# Tuning a minibinder against an EVE domain

The target was an EVE domain from Pseudomonadota bacteria. Its binding site centred on a β-strand available for backbone pairing, flanked by hydrophobic side chains, loops and a helix.

Target sequence: MTRYWIAVACYEHVRIGREGGFMQVCHGKATPLKRLREGDIVAYYSPTERLGEKSPCQSFTSIGRVAGGEPYQVHMFDEFYPYRRDVVWFDAQVARLDHCWPD

Starting minibinder, 82 residues: MAKYYIKSAELIGKDGKVLEKLPVTNEYDEDDNPLPELLSKFDGSALGEVEFDENGNIKNVYAYVDDPDKPYEAVKITFEKR

Modelled complex:
């Protein structure tokens, strides 16, 4: 049975993941990503446009299907080595993501 | 559009037992969905597994907290649809 997940990230980070075909959560931790299985559905909610800024977004900003493989670590900048999980992101419009649940 | 009301929010201990019931409110803007707001309160770290009821409505979200310094493993948010 397909499982469904909600993840939270600012829209700037969601856009990076959509461009690269991956997701990050929980400040780059691996453990949450290991809970996902190939074929699970994940939706991003973005409270803000950018991390640490008062720039509200308050929208579901992406929905996709978790791809095969294991979480993997990358170097992004300085001492930040987040884990990622590959995701096939759907072409859903931001304004309609709240209608993308199974109903 | 379906409206979801928060019935309860509970801190779940690392043994799987309820440690604490959190105060909850259903006061929000007319178009706000309280689920993402609650998930974001936990350091934006929330990855929550959604359980649906037999009618396809959101029944609960189990938002994992992967922090060894916390006495809890998750926040369980239960919803009621109107």
């Amino acid at each position: 049975m397909t499982r469904y997940w909600i993840a939270v990230a600012c829209y700037e980070h969601v856009r990076i993941g959509r461009e690269g075909g991956f997701m990050q959560v929980c400040h780059g931790k691996a453990t949450p990503l290991k809970r996902l299985r190939e074929g699970d559905i994940v939706a991003y909610y973005s409270p803000t446009e950018r991390l640490g800024e008062k720039s509200p977004c308050q929208s579901f900003t992406s929905i996709g299907r978790v791809a095969g493989g294991e979480p993997y670590q990358v170097h992004m900048f300085d001492e930040f080595y987040p884990y990622r999980r590959d995701v096939v992101w759907f072409d859903a419009q931001v304004a309609r993501l709240d209608h993308c649940w199974p109903d | 559009m379906a409206k979801y009301y928060i019935k309860s929010a509970e801190l779940i201990g690392k043994d799987g037992k309820v440690l604490e019931k959190l105060p909850v409110t259903n006061e929000y803007d007319e178009d706000d969905n309280p689920l993402p707001e609650l998930l974001s309160k936990f350091d934006g770290s929330a990855l929550g597994e959604v359980e649906f009821d037999e009618n396809g409505n959101i029944k609960n979200v189990y938002a994992y907290v992967d922090d060894p310094d916390k006495p809890y493993e998750a926040v369980k948010i239960t919803f009621e649809k109107r």

Structures and the effect of each swap on binding were all computed, not measured.

At the start, the binder's third strand paired with the backbone of target Tyr4 and Ile6. Binder Leu47 and Tyr64 rested against target Trp5, and the binder's helix approached target Tyr45. Each round modified the parent, meaning the best design so far, and was compared with it. Below, residues belong to the binder unless marked as the target's.

## Round 1: Gly48Phe

Gly48, in the third strand, formed a backbone hydrogen bond with target Ile6. Predicted binding improved after Gly48Phe, and this variant became the parent.

Phe48 kept that bond and laid its ring against target Val8. The binder also shifted, bringing Met1 and Leu39 onto target Tyr45. Covering a hydrophobic surface that glycine could not reach probably helped.

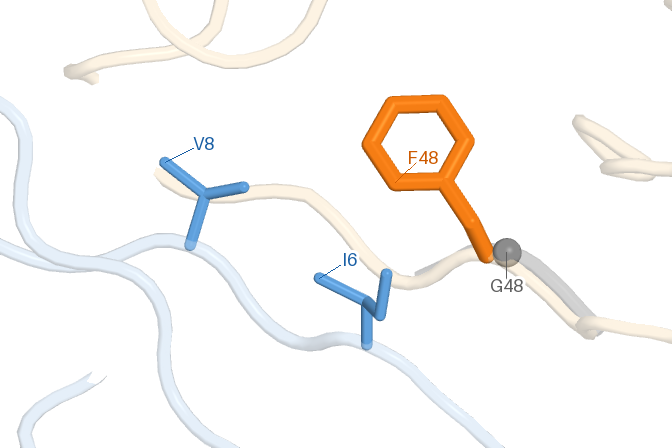
Gly48Phe beside target Ile6 and Val8, with the old side chain gray, the new one orange and target residues blue. These views use one predicted model apiece and draw its polar contacts as dashes; the discussion ignores those that don't recur across predictions.

## Round 2: Pro36Ile

Pro36, in the helix, now only grazed target Tyr45. The Pro36Ile variant was predicted to bind about as well as the parent and was not kept.

Ile36 sat more fully against target Tyr45, but Met1 lost its contacts with target Tyr45 and Phe60. Gains and losses around the interface may have cancelled.

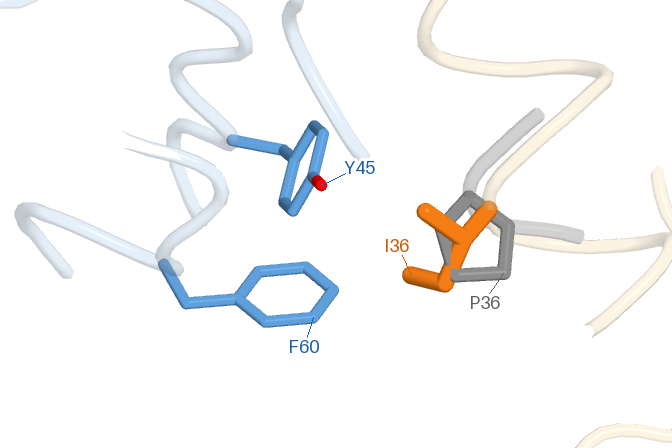
Pro36Ile beside target Tyr45 and Phe60.

## Round 3: Ser45Val, Phe52Tyr and Asp66Ala

Loop residue Ser45 hydrogen-bonded to the backbone of target Cys26, and strand residue Phe52 touched target Tyr4, Trp101 and Pro102. Asp66, in another loop, met target Thr31 and formed a salt bridge with target Arg35. Modelling suggested that the three swaps left recognition about the same, so the parent stayed.

Val45 and Ala66 gave up their polar interactions. In a shifted pose, however, Tyr52 hydrogen-bonded to target Trp101 and Glu73 took over the salt bridge, perhaps compensating.

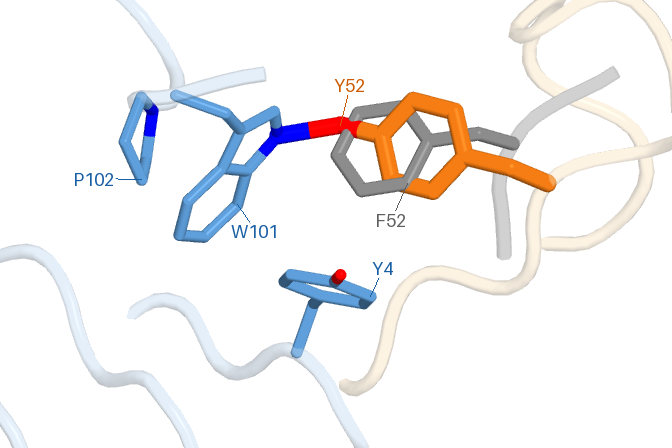
Phe52Tyr beside target Tyr4, Trp101 and Pro102.

## Round 4: Asp32Tyr, Pro36Ile and Phe42Val

Loop residue Asp32 had no steady partner on the target, Pro36 grazed target Tyr45, and loop residue Phe42 skimmed target Val8. With these swaps, engagement was expected to be enhanced, and all three were carried forward.

Ile36 reached target Tyr45 and Leu97, Val42 settled against target Val8, and Ser45 gained a hydrogen bond to that residue's backbone. Tyr32 made no lasting contact. The smaller Val42 may have let the loop seat better, but although Pro36Ile alone had been neutral, the gain could not be assigned to one swap.

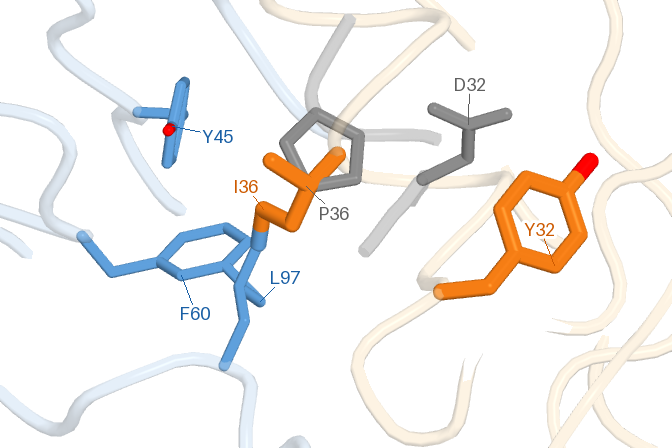
Pro36Ile and Asp32Tyr, with target Tyr45, Phe60 and Leu97.

## Round 5: Ile36Val, Leu38Tyr and Gly44Pro

Ile36 touched target Tyr45 and Leu97, while its helix neighbour Leu38 had no steady target contact. Loop residue Gly44 brushed target Val8, Ala9, His27 and Leu51. The model indicated a much weaker interface after these swaps, which were discarded.

Val36 retained only target Leu97, and neither Tyr38 nor Pro44 engaged the target. Leu39, Val42 and Ser45 all lost their hold on target Val8. Proline's restricted backbone may have distorted the loop, though the other swaps could have contributed.

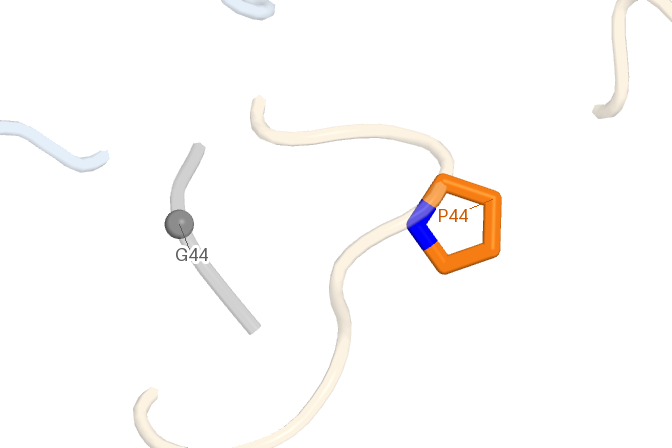
Gly44Pro, with the old binder laid onto the new pose and no target residue near enough to draw.

## Round 6: Gly44Leu

Gly44, lying lightly against target Val8, Ala9, His27 and Leu51, was next replaced alone. With Gly44Leu in place, the design was predicted to bind far worse, and glycine stayed.

Leu44 reached target Pro47 and Leu51, but target Val8 lost its contact with Leu39 and its hydrogen bond with Ser45. The loop apparently needed glycine's small size or backbone freedom more than added hydrophobic contact.

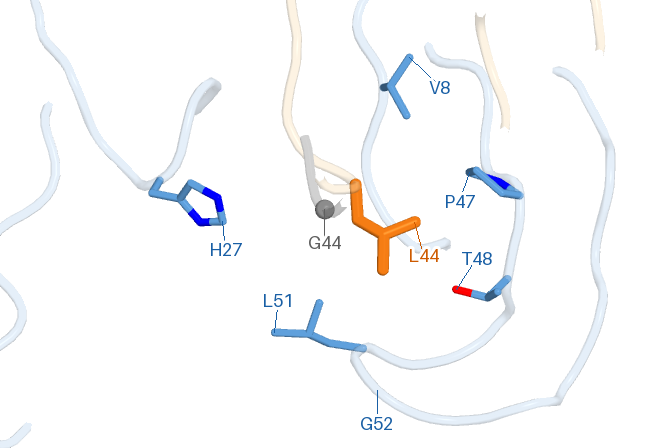
Gly44Leu among target residues including Val8, His27, Pro47 and Leu51.

## Round 7: Ala46Phe, Glu49Asn and Phe52Tyr

Along the third strand, Ala46 paired with the backbone of target Val8, Glu49 lay against target Trp5, and Phe52 touched target Tyr4, Trp101 and Pro102. Computed binding was reduced after these swaps, and the parent stood.

Phe46 kept the pairing without adding packing, while Asn49 added a hydrogen bond to the backbone of target Tyr4. Tyr52 lost target Trp101 and Pro102, a possible cost, although the same swap had held target Trp101 in round 3.

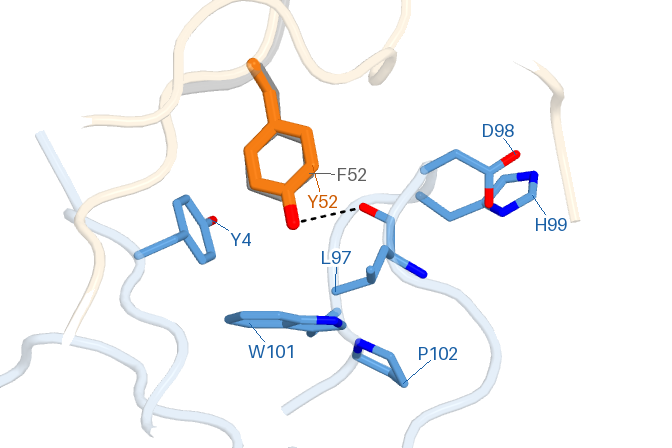
Phe52Tyr with target residues including Tyr4, Trp101 and Pro102.

## Round 8: Ile36Ala, Phe48Leu and Glu49Leu

Ile36 contacted target Tyr45 and Leu97, Phe48 covered target Val8, and Glu49 met target Trp5. Against the parent, this variant was predicted to be a much weaker binder and was dropped.

Ala36 no longer reached target Tyr45, and Leu48 leaned on target Ile6 instead of Val8, which Leu39 also released. Leu49 added contact with target Arg3. Thinner hydrophobic packing at positions 36 and 48 probably outweighed that addition.

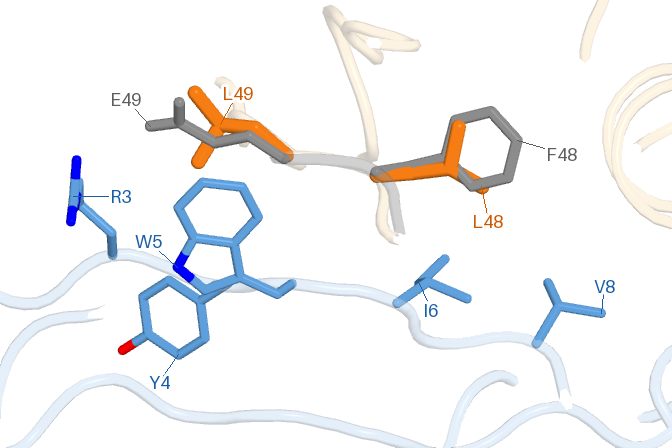
Phe48Leu and Glu49Leu beside target Arg3, Tyr4, Trp5, Ile6 and Val8.

## Round 9: Val42Tyr, Phe48Trp and Val50Phe

Val42 and Phe48 both rested on target Val8, while strand residue Val50 paired with target Tyr4 and touched target Ile6. Modelling suggested that these enlargements severely hindered recognition, so none was kept.

The backbone pairing survived, but neither Tyr42 nor Trp48 covered target Val8, although Ala46 now touched it. Phe50 merely reproduced valine's contacts. The larger rings likely fitted poorly around this small hydrophobic side chain.

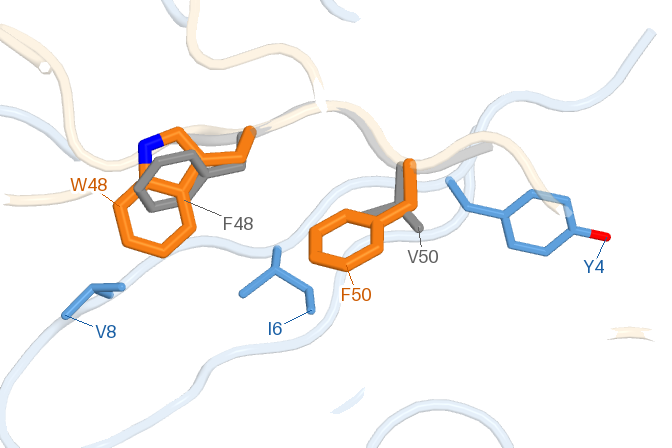
Phe48Trp and Val50Phe beside target Tyr4, Ile6 and Val8.

## Round 10: Asp43Glu, Phe48Met and Phe52Ile

Loop residue Asp43 skimmed target His27, Phe48 covered target Val8, and Phe52 met target Tyr4, Trp101 and Pro102. With these swaps, engagement was expected to be impaired, and the parent remained.

Glu43 had no steady contact, Met48 kept its backbone bond but lost target Val8, and Ile52 touched only target Tyr4. Both strand replacements were hydrophobic, suggesting that phenylalanine's shape also mattered.

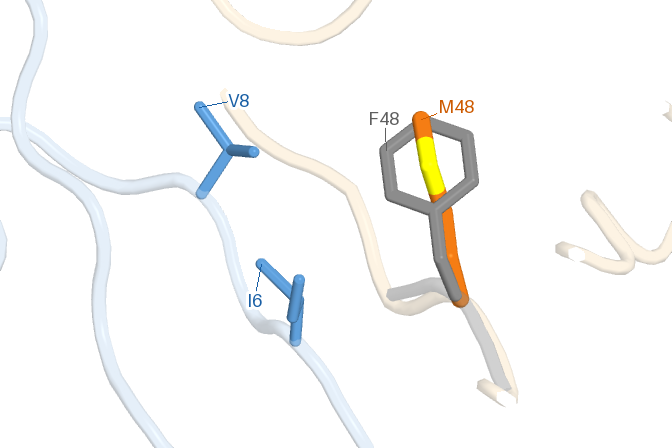
Phe48Met beside target Ile6 and Val8.

## Round 11: Glu30Leu, Val42Ala and Asp43Glu

Among these loop residues, Glu30 had no lasting target contact, Val42 rested on target Val8, and Asp43 brushed target His27. The modelled interface weakened greatly with the swaps, which were set aside.

Ala42 still touched target Val8, but Ser45 lost its hydrogen bond there. Neither Leu30 nor Glu43 engaged the target. Valine's intermediate size may have positioned the loop best, although no round changed it alone.

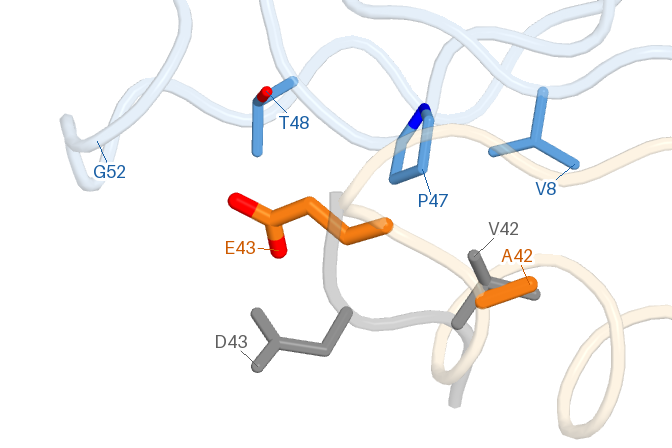
Val42Ala and Asp43Glu, with target Val8, Pro47, Thr48 and Gly52.

## Round 12: Ser40Asp, Asp66Ala and Pro68Asp

Helix residue Ser40 grazed target Tyr45, Asp66 touched target Thr31 and paired with the charge of target Arg35, and loop residue Pro68 had no steady contact. With these swaps in place, the design was predicted to bind better and became the parent.

Asp40 hydrogen-bonded to target Tyr45 and Gln58, whose side chains can donate to a carboxylate. Ala66 met target Cys26, while salt bridges joined Asp67 to target Lys29 and Glu73 to target Arg35. Asp68 found no partner. This wider polar network plausibly explained the gain, which belonged to the swaps as a group.

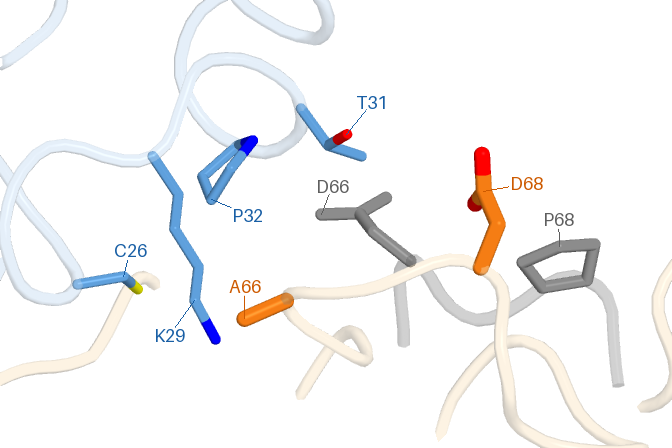
Asp66Ala and Pro68Asp near target Cys26, Lys29, Thr31 and Pro32, with the old binder laid onto the new pose.

## Round 13: Asp43Glu, Lys70Leu and Glu73Ile

Asp43 brushed target His27, loop residue Lys70 had no steady contact, and Glu73, in the fifth strand, held the salt bridge to target Arg35. Predicted binding fell after these swaps, leaving the parent unchanged.

Contacts at positions 43 and 70 stayed as before, but Ile73 only skimmed target Arg35. Losing the charge pair was the likeliest cause.

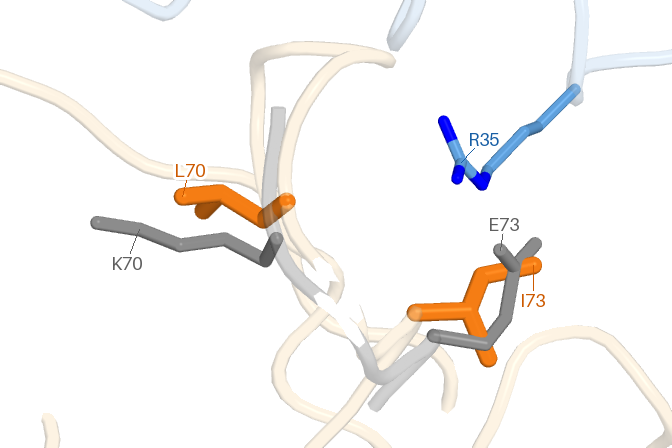
Glu73Ile and Lys70Leu, with target Arg35.

## Round 14: Lys3Arg, Glu73Ile and Arg82Leu

Lys3, in the first strand, and terminal Arg82 had no steady target contacts, whereas Glu73 paired with target Arg35. The variant was computed to be a weaker binder than the parent and was not retained.

None of the new side chains engaged the target, and Asp67 also lost its bridge to target Lys29. Hydrogen bonds appeared from Asp68 to target Thr31 and from the Pro71 backbone to target Arg35, but apparently could not replace the salt bridges.

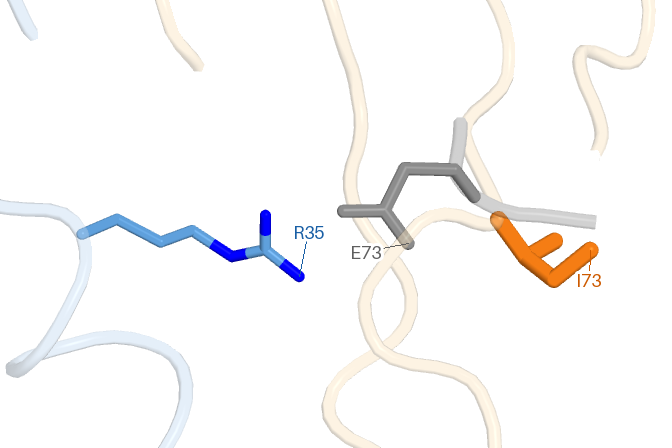
Glu73Ile with target Arg35.

## Round 15: Leu47His, Glu49Tyr and Asp53Glu

Strand residue Leu47 nestled among target Trp5, Ala7 and Pro32, Glu49 touched target Trp5, and loop residue Asp53 had no lasting contact. The calculations suggested that these swaps hindered recognition, and the parent stayed.

His47 hydrogen-bonded to target Arg35 but lost target Ala7. Tyr49 added target Arg3, and Glu53 remained unengaged. A polar ring may have suited the hydrophobic patch less well than leucine.

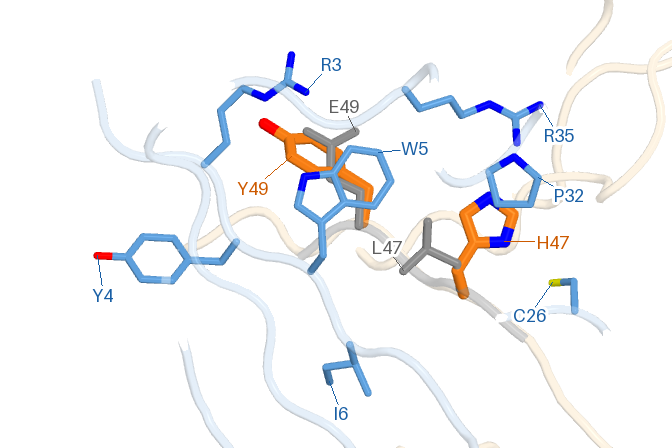
Leu47His and Glu49Tyr among target residues including Arg3, Trp5, Pro32 and Arg35.

## Round 16: Ser45Val

Ser45 hydrogen-bonded to the backbone of target Val8 and Cys26. With Ser45Val alone, engagement was expected to be severely impaired, so serine was retained.

Val45, lacking a hydroxyl, made no steady contact, and the missing hydrogen bonds probably explained the drop. The same swap had been tolerated in round 3, but alongside other changes and before the bond to target Val8 existed.

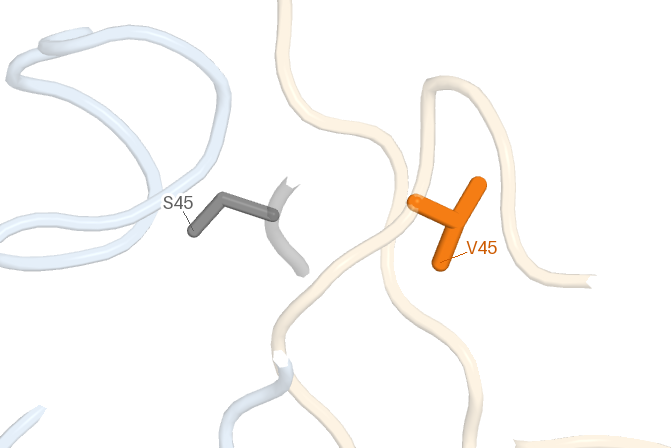
Ser45Val, with the old binder laid onto the new pose and no target residue within drawing range.

## Round 17: Met1Gln, Gly44His and Leu47Tyr

Met1 no longer had a steady target contact, Gly44 brushed target Val8, Ala9, His27 and Leu51, and Leu47 touched target Trp5, Ala7 and Pro32. The model indicated a far weaker interface with these swaps, and they were dropped.

His44 reached target Leu51, and Tyr47 gained target Cys26 and Arg35 while losing target Ala7. Gln1 stayed unengaged. Ser45 lost its hydrogen bonds and Phe48 slipped off target Val8, suggesting that replacing Gly44 had again unseated the loop, perhaps abetted by Tyr47.

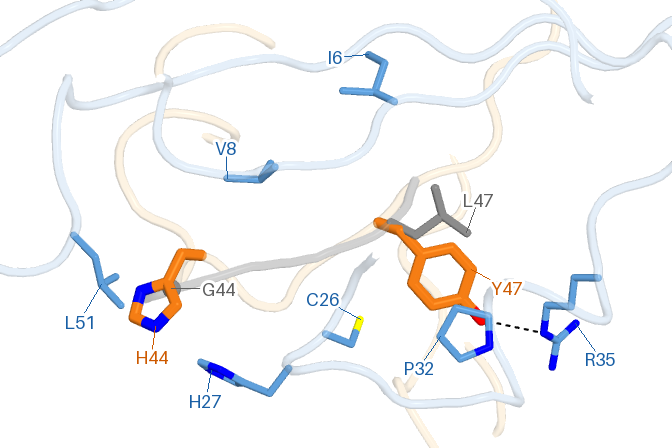
Leu47Tyr and Gly44His among target residues including Cys26, Pro32, Arg35 and Leu51.

## Round 18: Asn33Thr

Asn33 lay in a loop without steady target contact. With Asn33Thr in place, the design was predicted to bind far worse, and the swap was rejected.

Thr33 had no lasting partner either, so the contacts did not explain this result.

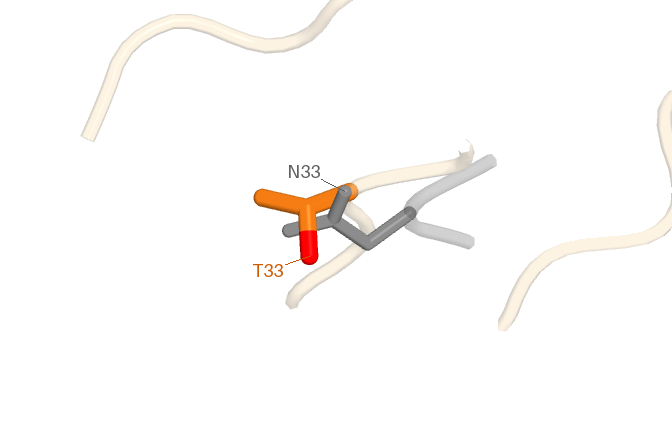
Asn33Thr, with no target residue close enough to draw.

## The resulting design

The best design came from round 12, with predicted binding far better than at the start. It carried Asp32Tyr, Pro36Ile, Ser40Asp, Phe42Val, Gly48Phe, Asp66Ala and Pro68Asp.

Final sequence: MAKYYIKSAELIGKDGKVLEKLPVTNEYDEDYNPLIELLDKVDGSALFEVEFDENGNIKNVYAYVADDDKPYEAVKITFEKR

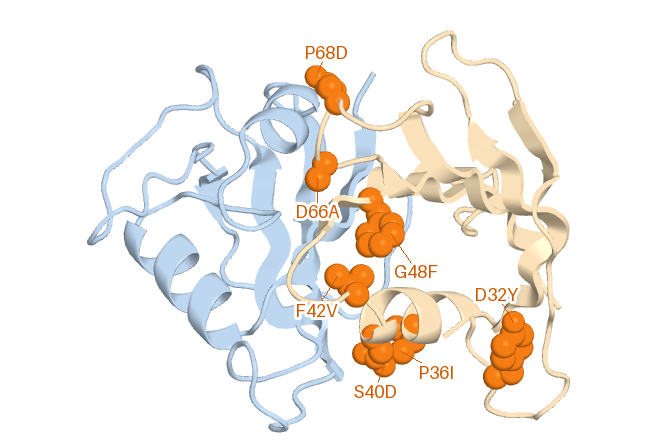
The final complex, with the target pale blue, the binder pale orange and side chains that differ from the start as orange spheres.

## What this target wants from a binder

The predictions favored a strand pairing through binder positions 46, 48 and 50 with target Val8, Ile6 and Tyr4, surrounded by closely fitted hydrophobic side chains. These were Phe48 and Val42 on target Val8, Leu47 among target Trp5, Ala7 and Pro32, Phe52 on target Tyr4, and Ile36 and Leu39 on target Tyr45. Tyr64 lay against target Trp5 and Arg35.

They also favored Gly44 followed by Ser45, which bonded to the target backbone, and acidic partners for the polar surroundings: Asp40 for target Tyr45 and Gln58, Asp67 for target Lys29, and Glu73 for target Arg35. Single swaps supported Phe48, Gly44 and Ser45; the other preferences were inferred from grouped swaps or modelled contacts.

The predictions argued against replacing Gly44, removing the Ser45 hydroxyl or Glu73 charge, resizing Val42 or Phe48, putting polar rings at position 47, and introducing threonine at position 33. New contacts were generally a poor trade when they cost the binder its hold on target Val8.